The surface of D-ribose pyranase from Aeromonas salmonicida that this nanobody covered combined short helical stretches with neighbouring loops, and presented a mixture of aliphatic, aromatic and charged side chains. Nothing was measured at the bench: all structures and outcomes described here were computed.

Target sequence: MKRGVLLNAPLSALVAQMGHTDEITVCDAGLPIPAGPERIDLALMAGTPNLQTVLKALLTDLVVEKVIMASEIKLISPDTHQALLDQIETHSLEQGKPIAIEYCLHEEFKTRSRQSKAIVRSGEITPYANLILCAGVAF

Starting nanobody: QVQLQESGGGLVQPGGSLRLSCAASGDISRFYTTGWYRQSPGKQRELVATIVGGGRRLHVYSVKGRFTISRENAKNAWYLQMNSLKPEDTGVYYCHAGTRFYDSSWGQGTQVTVSS

Backbone model:
């Protein structure tokens, strides 16, 4: 079997193909997924897998320089927002490089997600629990 | 597509009050969020207050205790009561409605100006 945390074949291939500034959207179960980006649907049932579980698997093998979230998450889903910030901070320390946090309106977030290499759908049902990962470089 | 129309904006002195209204052209029961955003000069549009599923009312810290959001489903309308207005509350206020699937409707905006 594959060693390490990330076992999913489509996600492993995606991470291996990421170049500097390439983007991945990780979304809740309700986010509209446009044509263009590769759709990677991991949703099994409501709540499973949650966003943080999918993010944990992706971050294991990915250098991230920036994360984009919808600003609405701050008011509407504050506990999830804080949990995502803590997870991003932990990854920043582990990779040894800062990760910038950027916010935009959800409508702008949806438009930006069309530029992603892939959109990874989780079973997350918390409102506005979506983020865009912008790949950095290991060197 | 539901159309939204704001009213109630205007010029008011510091400490004054305004009541903003959002009228929807159709049934608002399908919306998960009904709320108000504002865009101050030179800044990005920001969420100010919203009512989410289950009727829970949420207000950003900067307006808490001064602004109150309310909704009348039977009239397909929601409101922002704005008390103790400050110059920093100046901006264009937009009503917004969204479904659980992130289908959004926006109003065209109403100007609120708080100045002497």
């Amino acid at each position: 079997m594959k060693r390490g945390v990330l076992l999913n074949a489509p996600l492993s291939a995606l991470v291996a193909q990421m170049g500097h500034t390439d983007e991945i959207t990780v979304c809740d179960a309700g986010l509209p997924i446009p044509a263009g980006p590769e759709r990677i649907d991991l949703a099994l049932m409501a709540g499973t897998p949650n966003l943080q579980t999918v993010l944990k698997a992706l971050l294991t093998d990915l250098v991230v320089e920036k994360v984009i979230m919808a600003s609405e998450i701050k008011l509407i889903s504050p506990d999830t927002h804080q949990a995502l910030l803590d997870q991003i901070e932990t990854h920043s320390l582990e990779q040894g490089k800062p990760i910038a946090i950027e916010y935009c309106l959800h409508e702008e977030f949806k438009t930006r997600s069309r530029q992603s290499k892939a959109i990874v759908r989780s079973g997350e049902i918390t409102p506005y629990a979506n983020l865009i990962l912008c790949a950095g470089v290991a060197f | 597509q539901v159309q939204l129309q704001e009213s109630g904006g205007g010029l008011v002195q510091p400490g004054g009050s305004l009541r903003l209204s959002c009228a929807a052209s159709g049934d608002i029961s399908r919306f998960y969020t009904t709320g108000w955003y504002r865009q101050s000069p030179g800044k990005q549009r920001e969420l100010v207050a919203t009512i989410v599923g289950g009727g829970r009312r949420l207000h950003v810290y900067s307006v808490k205790g001064r602004f109150t959001i309310s909704r009348e489903n039977a009239k397909n309308a929601w409101y922002l009561q704005m008390n103790s207005l400050k110059p920093e509350d100046t901006g264009v206020y937009y009503c917004h409605a969204g479904t659980r699937f992130y289908d959004s409707s926006w109003g065209q905006g109403t100007q609120v100006t708080v100045s002497s």

Residues are numbered sequentially along each chain, without an antibody numbering scheme. Every swap was made in the nanobody, and each trial was built on and compared with the running best, initially the starting design.

Trial 1 made the swap Y102I in CDR3. Tyr102 had lain against the target's Asp28, Gly30, Leu31, Pro32, His106 and Tyr128, with hydrogen bonds to Asp28 and the Tyr128 backbone, and from its own backbone to Lys110. The variant scored far below the start and could not be placed reliably. A branched hydrocarbon probably could not replace a polar ring at this site.

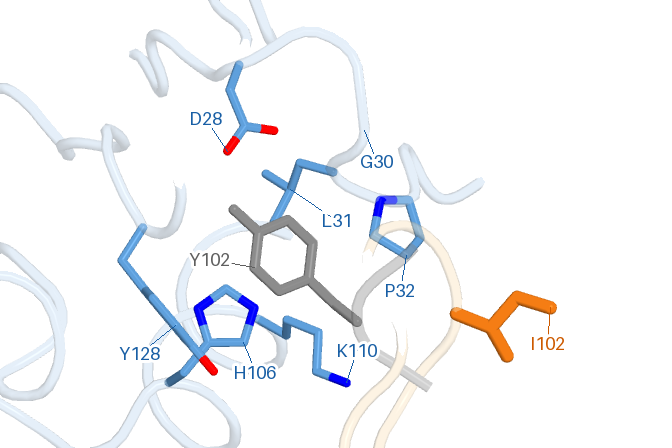
Y102I laid onto the earlier pose near target Asp28, His106 and Tyr128, with the old side chain gray, the new one orange and target residues blue. Each close-up shows one of several predicted models, with close polar atoms joined by dashes; a bond that most other predictions lack is treated as absent in the text.

Trial 2 replaced the same tyrosine, the partner of target Asp28, with glutamate (Y102E). Predicted affinity fell. Glu102 formed a salt bridge with target Lys110, hydrogen-bonded to His106 and touched Pro32, but lost Asp28, Gly30, Leu31 and Tyr128. The new ion pair apparently did not repay the loss of the ring's contacts.

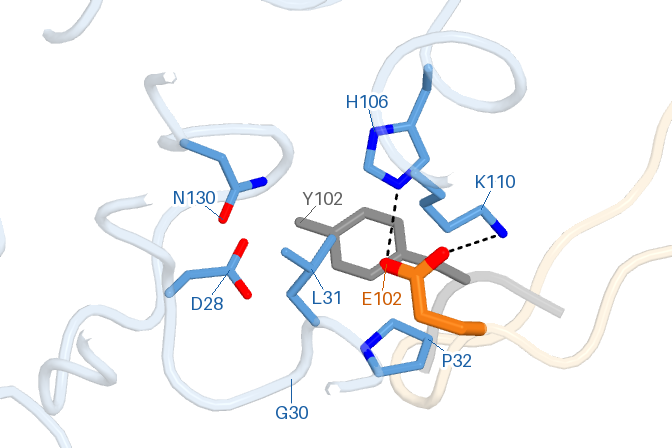
Y102E with target Asp28, Pro32, His106 and Lys110.

Trial 3 introduced F101V in CDR3, where phenylalanine had only grazed target Gly30 and Pro32. This design outperformed the start in silico and became the running best. Val101 was equally peripheral, but the nanobody's Arg100 gained a hydrogen bond to the backbone of target Ile125, and its Tyr102 gained one to Asn130. The smaller side chain may have let the loop settle more favorably.

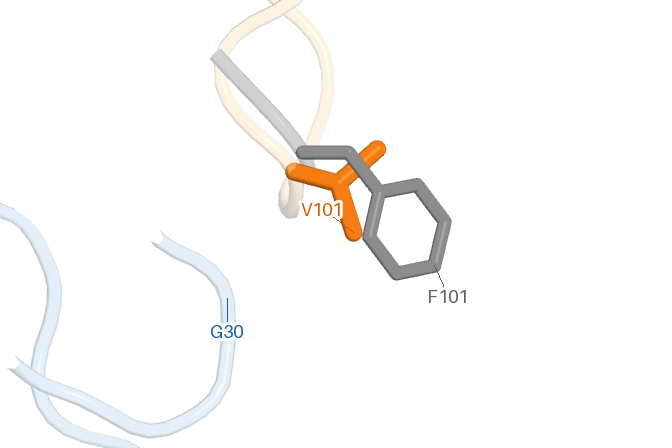
F101V beside target Gly30.

Trial 4 paired Y32M in CDR1 with R57K in CDR2. Tyr32 had rested against target Pro127, while Arg57 had no lasting partner. The pair scored far below the running best, and its binding mode was uncertain. Loss of the contact between ring and proline was a possible cause, though this trial could not separate the swaps.

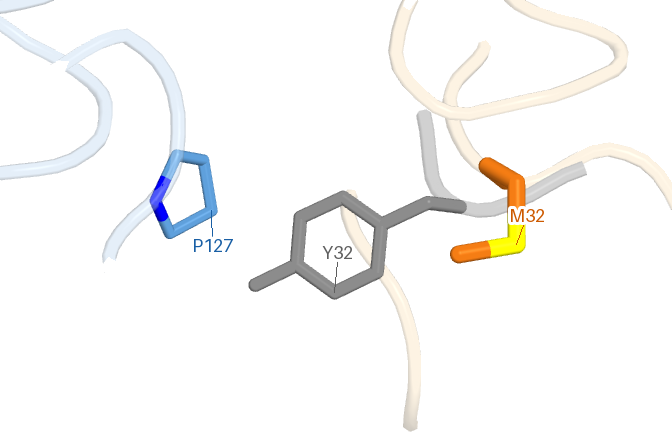
Y32M beside target Pro127.

Trial 5 combined T33S, L58Y, R100Q and Y102F. On the target, Thr33 had brushed Ile76 and Tyr128, Leu58 had met Leu75, Arg100 had reached Ile125 and Pro127, and Tyr102 had hydrogen-bonded to Asp28 and Asn130. Predicted affinity fell sharply, with no dependable model of the complex. Phenylalanine lacks the tyrosine hydroxyl, but any of the swaps could have contributed.

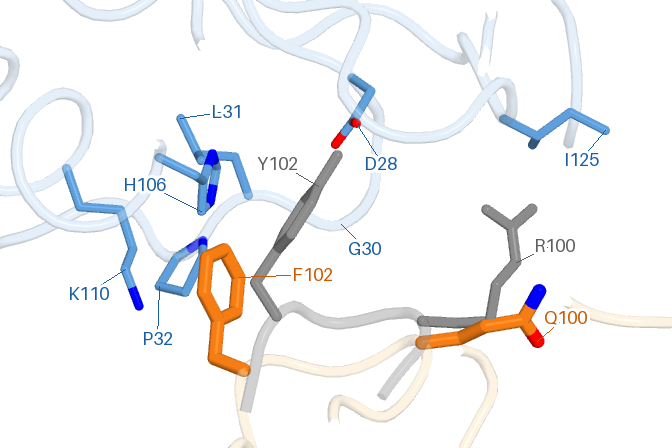
Y102F and R100Q laid onto the earlier pose, with target Asp28, His106 and Ile125.

Trial 6 made Y32M alone, again removing the ring that lay against target Pro127. The variant underperformed badly in silico and had no well-defined placement. In this background, the methionine swap was therefore enough to produce a loss like that of trial 4.

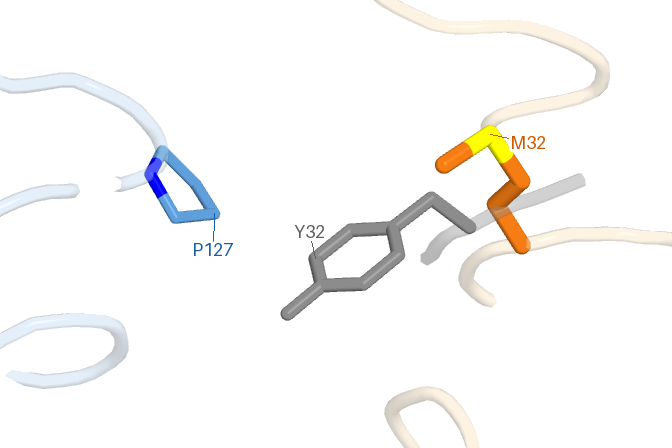
Y32M alone, with target Pro127.

In trial 7, T33V altered a CDR1 residue at the fringe of target Ile76 and Tyr128. Predicted affinity was essentially unchanged, and the swap was not kept. Valine, similar in shape, made the same glancing contacts, suggesting that the threonine hydroxyl contributed little.

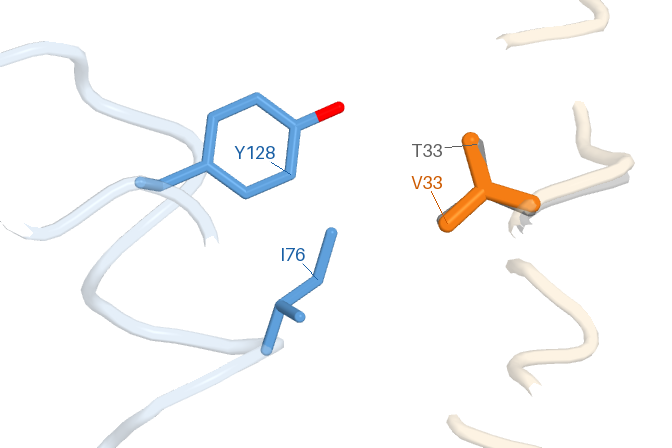
T33V with target Ile76 and Tyr128.

Trial 8 combined T50F and L58I in CDR2 with V101I and S104G in CDR3. Thr50 and Leu58 had contacted target Ile76 and Leu75, respectively; Val101 had skimmed Gly30 and Pro32, and Ser104 had hydrogen-bonded to Glu107. The design was predicted to bind much more weakly, and its position on the target was unresolved. Crowding by Phe50 and loss of the serine hydroxyl were both plausible, but neither was isolated.

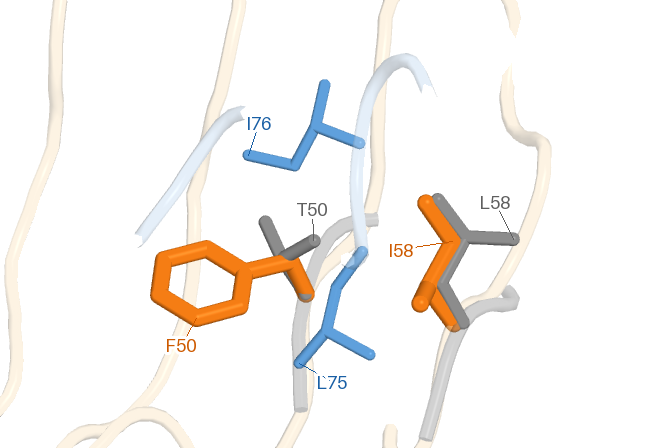
L58I and T50F with target Leu75 and Ile76.

Trial 9 brought together T33V, R57K, G98E and Y102H. Thr33 had been marginal, Arg57 and Gly98 had lacked steady contacts, and Tyr102 had occupied the site around target Asp28. The combination scored above the running best, and all its swaps were carried forward.

His102 hydrogen-bonded to target Asp28 and His106 and kept the contacts with Gly30, Leu31, Pro32 and Lys110, though not Tyr128 or Asn130. Glu98 in CDR3 now touched and hydrogen-bonded to target Tyr128, despite lying near the like charge of Glu107. Val33 and Lys57 did little directly, while the nanobody's Arg56 gained a hydrogen bond to the target's Ile76 backbone. Histidine and glutamate may have shared the tyrosine's former role, but credit could not be assigned to one swap.

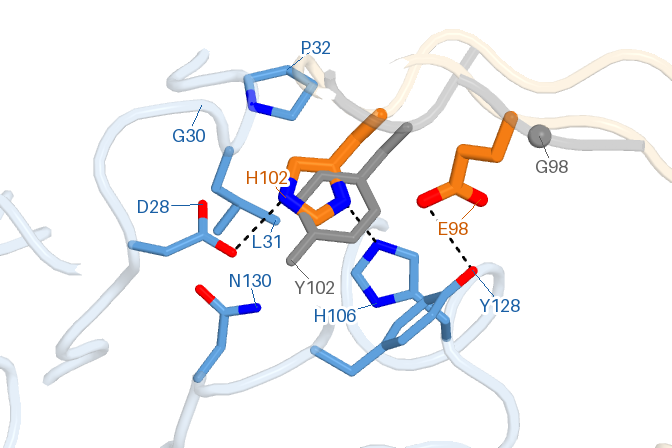
Y102H and G98E with target Asp28, His106 and Tyr128.

Trial 10 tested L58D with S104N. Leu58 had covered target Leu75 and Ile76, and Ser104 had bonded to Glu107. The result was a steep drop in predicted affinity. Asn104 preserved the hydrogen bond, whereas Asp58 touched only Leu75, and the nanobody's Val52 also lost Ile76. A carboxylate against this hydrophobic patch seemed the likelier cause.

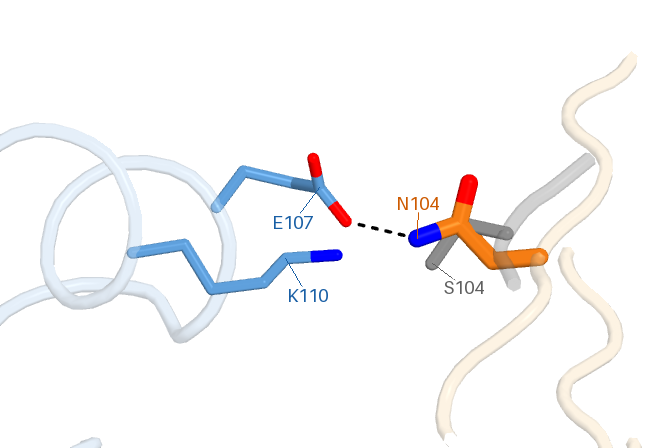
S104N with target Glu107 and Lys110.

Trial 11 made R100S and V101D. Arg100 had hydrogen-bonded to the backbone of target Ile125, and Val101 had sat at the edge of Gly30 and Pro32. The variant underperformed the running best in silico. Ser100 merely brushed Gly30, and Asp101 remained peripheral. Serine was probably too short to reach Ile125, although the added negative charge may also have mattered.

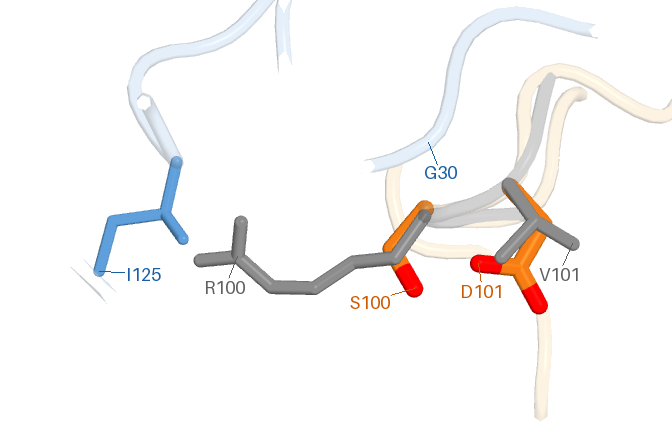
V101D and R100S with target Gly30 and Ile125.

Trial 12 introduced H59K in CDR2, where histidine had made only faint contact with target Leu75. It scored far below the running best. Lys59 found no steady partner; the nanobody's Leu58 lost Leu75 and Ile76, and its Arg56 lost the backbone hydrogen bond, while its Tyr61 moved against Leu75. His59 may thus have helped position CDR2 despite hardly touching the target itself.

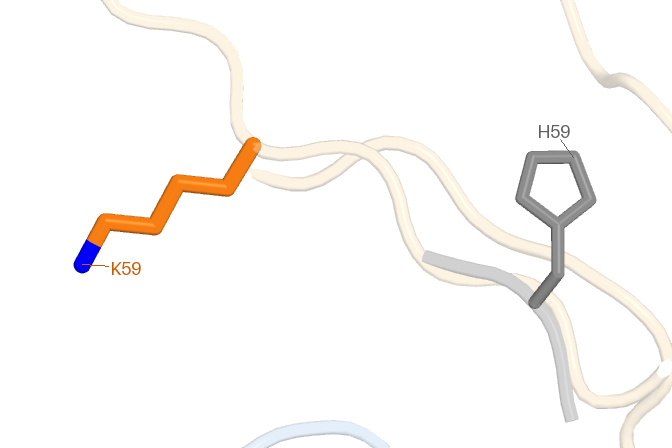
H59K, with the old binder laid onto the new pose and no target residue close enough to draw.

Trial 13 returned to Tyr32 and its contact with target Pro127, using Y32N. The variant scored about level with the running best and was not retained. Asn32 only just reached the proline, so an aromatic ring here appeared dispensable in this background.

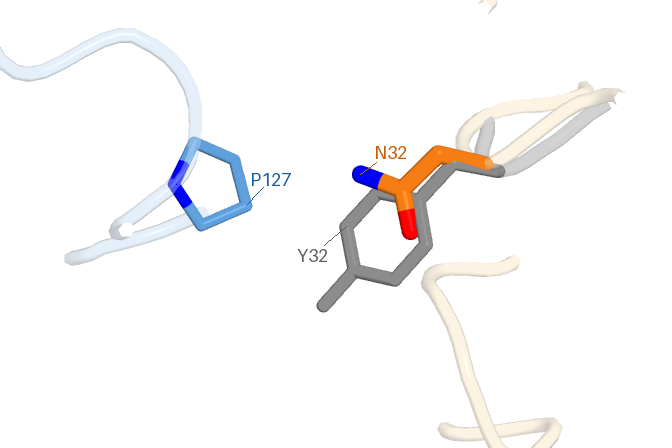
Y32N beside target Pro127.

In trial 14, H102L removed the imidazole that had hydrogen-bonded to target Asp28 and His106. Predicted binding was far weaker, and no trustworthy complex emerged. As with isoleucine earlier, a purely aliphatic side chain probably left the site's polar groups unsatisfied.

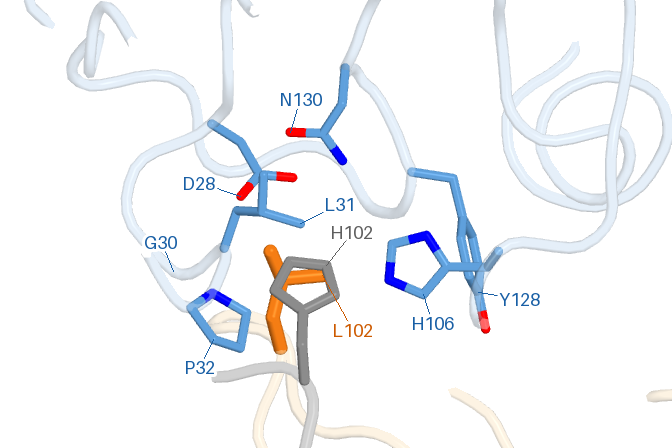
H102L with target Asp28, Pro32 and His106.

Trial 15 combined Y32M, E98W, R100L and H102Q. The original residues had engaged the target at Pro127, Tyr128, the Ile125 backbone and the Asp28 site, respectively. This design underperformed by a wide margin in silico and could not be positioned with confidence. Several CDR3 hydrogen-bonding groups changed at once, which may explain the loss without implicating any single swap.

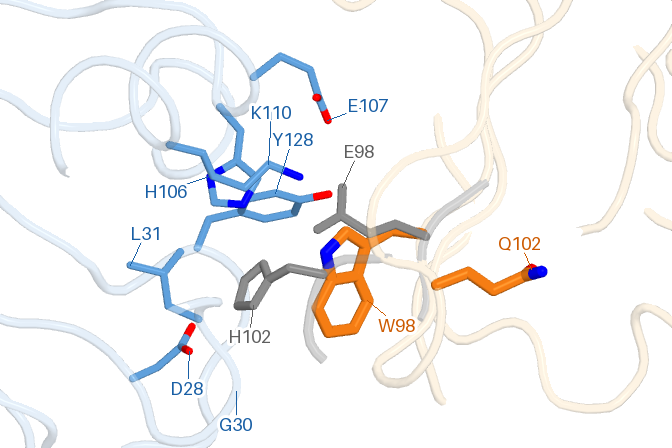
H102Q and E98W laid onto the earlier pose, with target Asp28, His106, Glu107 and Tyr128.

Trial 16 paired L58I with V101F. Leu58 had lain across target Leu75 and Ile76, and Val101 had grazed Gly30 and Pro32. Predicted affinity fell. Both new residues kept those contacts, but the framework shifted: Val60 gained target Leu75, Tyr37 and Arg45 lost Leu105, and Leu47 lost Glu72. The result agreed with the preference for valine in trial 3, though Ile58 could have contributed.

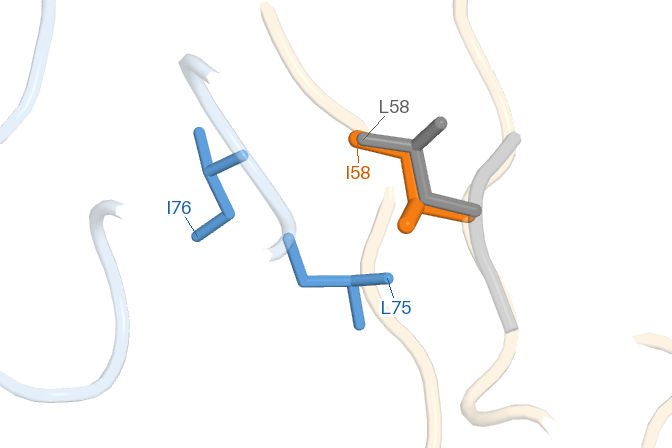
L58I with target Leu75 and Ile76.

Trial 17 combined Y32M with G55D in CDR2. Tyr32 had contacted target Pro127, and Gly55 had no regular partner. The design was predicted to bind more tightly and became the running best.

Met32 reached both Pro127 and Tyr128 of the target, and the nanobody's Glu98 gained a hydrogen bond to His106, although framework Arg45 and Leu47 lost Leu105 and Glu72. Asp55 made no steady contact. Because Y32M alone had been strongly unfavorable in trial 6, its effect probably depended on the swaps from trial 9, on Asp55, or on both.

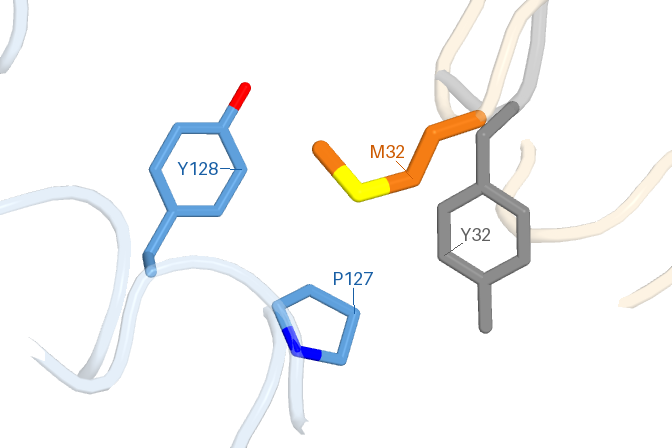
Y32M with target Pro127 and Tyr128.

Trial 18 made R100G, removing the side chain of the residue bonded to the target's Ile125 backbone. The variant scored far below the running best. Gly100 had no stable contact, Met32 lost target Pro127 and Tyr128, and Arg56 lost its bond to Ile76; the framework regained its contacts with Leu105 and Glu72. Arginine probably supported the arrangement of the loops as well as making its own bond.

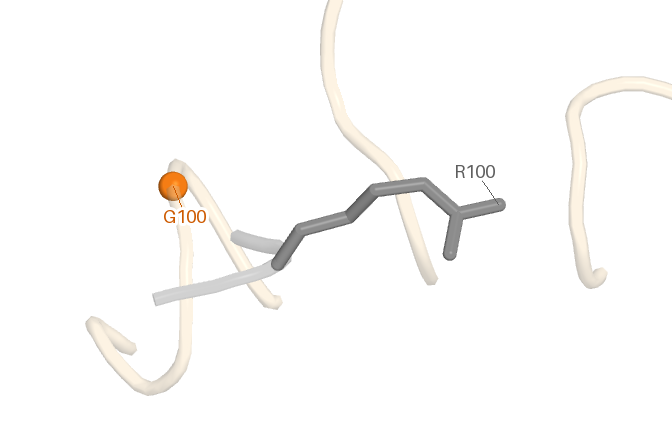
R100G, with the old binder laid onto the new pose and no target residue near enough to show.

The best design overall came from trial 17 and carried Y32M, T33V, G55D, R57K, G98E, F101V and Y102H. It was predicted to bind far more tightly than the start, with a confidently modelled interface.

Final nanobody: QVQLQESGGGLVQPGGSLRLSCAASGDISRFMVTGWYRQSPGKQRELVATIVGGDRKLHVYSVKGRFTISRENAKNAWYLQMNSLKPEDTGVYYCHAETRVHDSSWGQGTQVTVSS

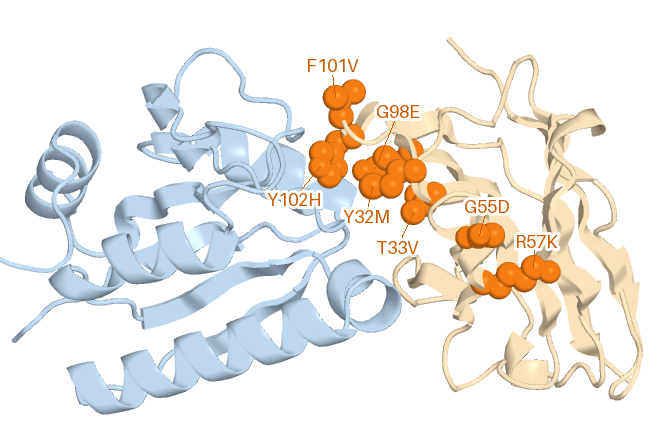
The whole final complex, with the target pale blue, the binder pale orange and side chains that differ from the start as orange spheres.

Taken together, the predictions favored a polar ring, histidine or tyrosine, at nanobody position 102, bonding to target Asp28 while lying against Gly30, Leu31, Pro32 and His106. Around it, they favored arginine at 100 for the target's Ile125 backbone and valine over phenylalanine at 101. The best model also used Glu98 for target His106 and Tyr128, and Ser104 for Glu107 and Lys110. Target Leu75 and Ile76 were covered by the nanobody's Leu47, Thr50, Val52 and Leu58, with His59 apparently supporting them and framework Tyr37 bonding to Glu72 nearby. Methionine at 32 suited target Pro127 and Tyr128 only in the later background. The predictions argued against aliphatic or acidic residues at 102, short residues at 100, lysine at 59 and, less certainly, a negative charge at 58.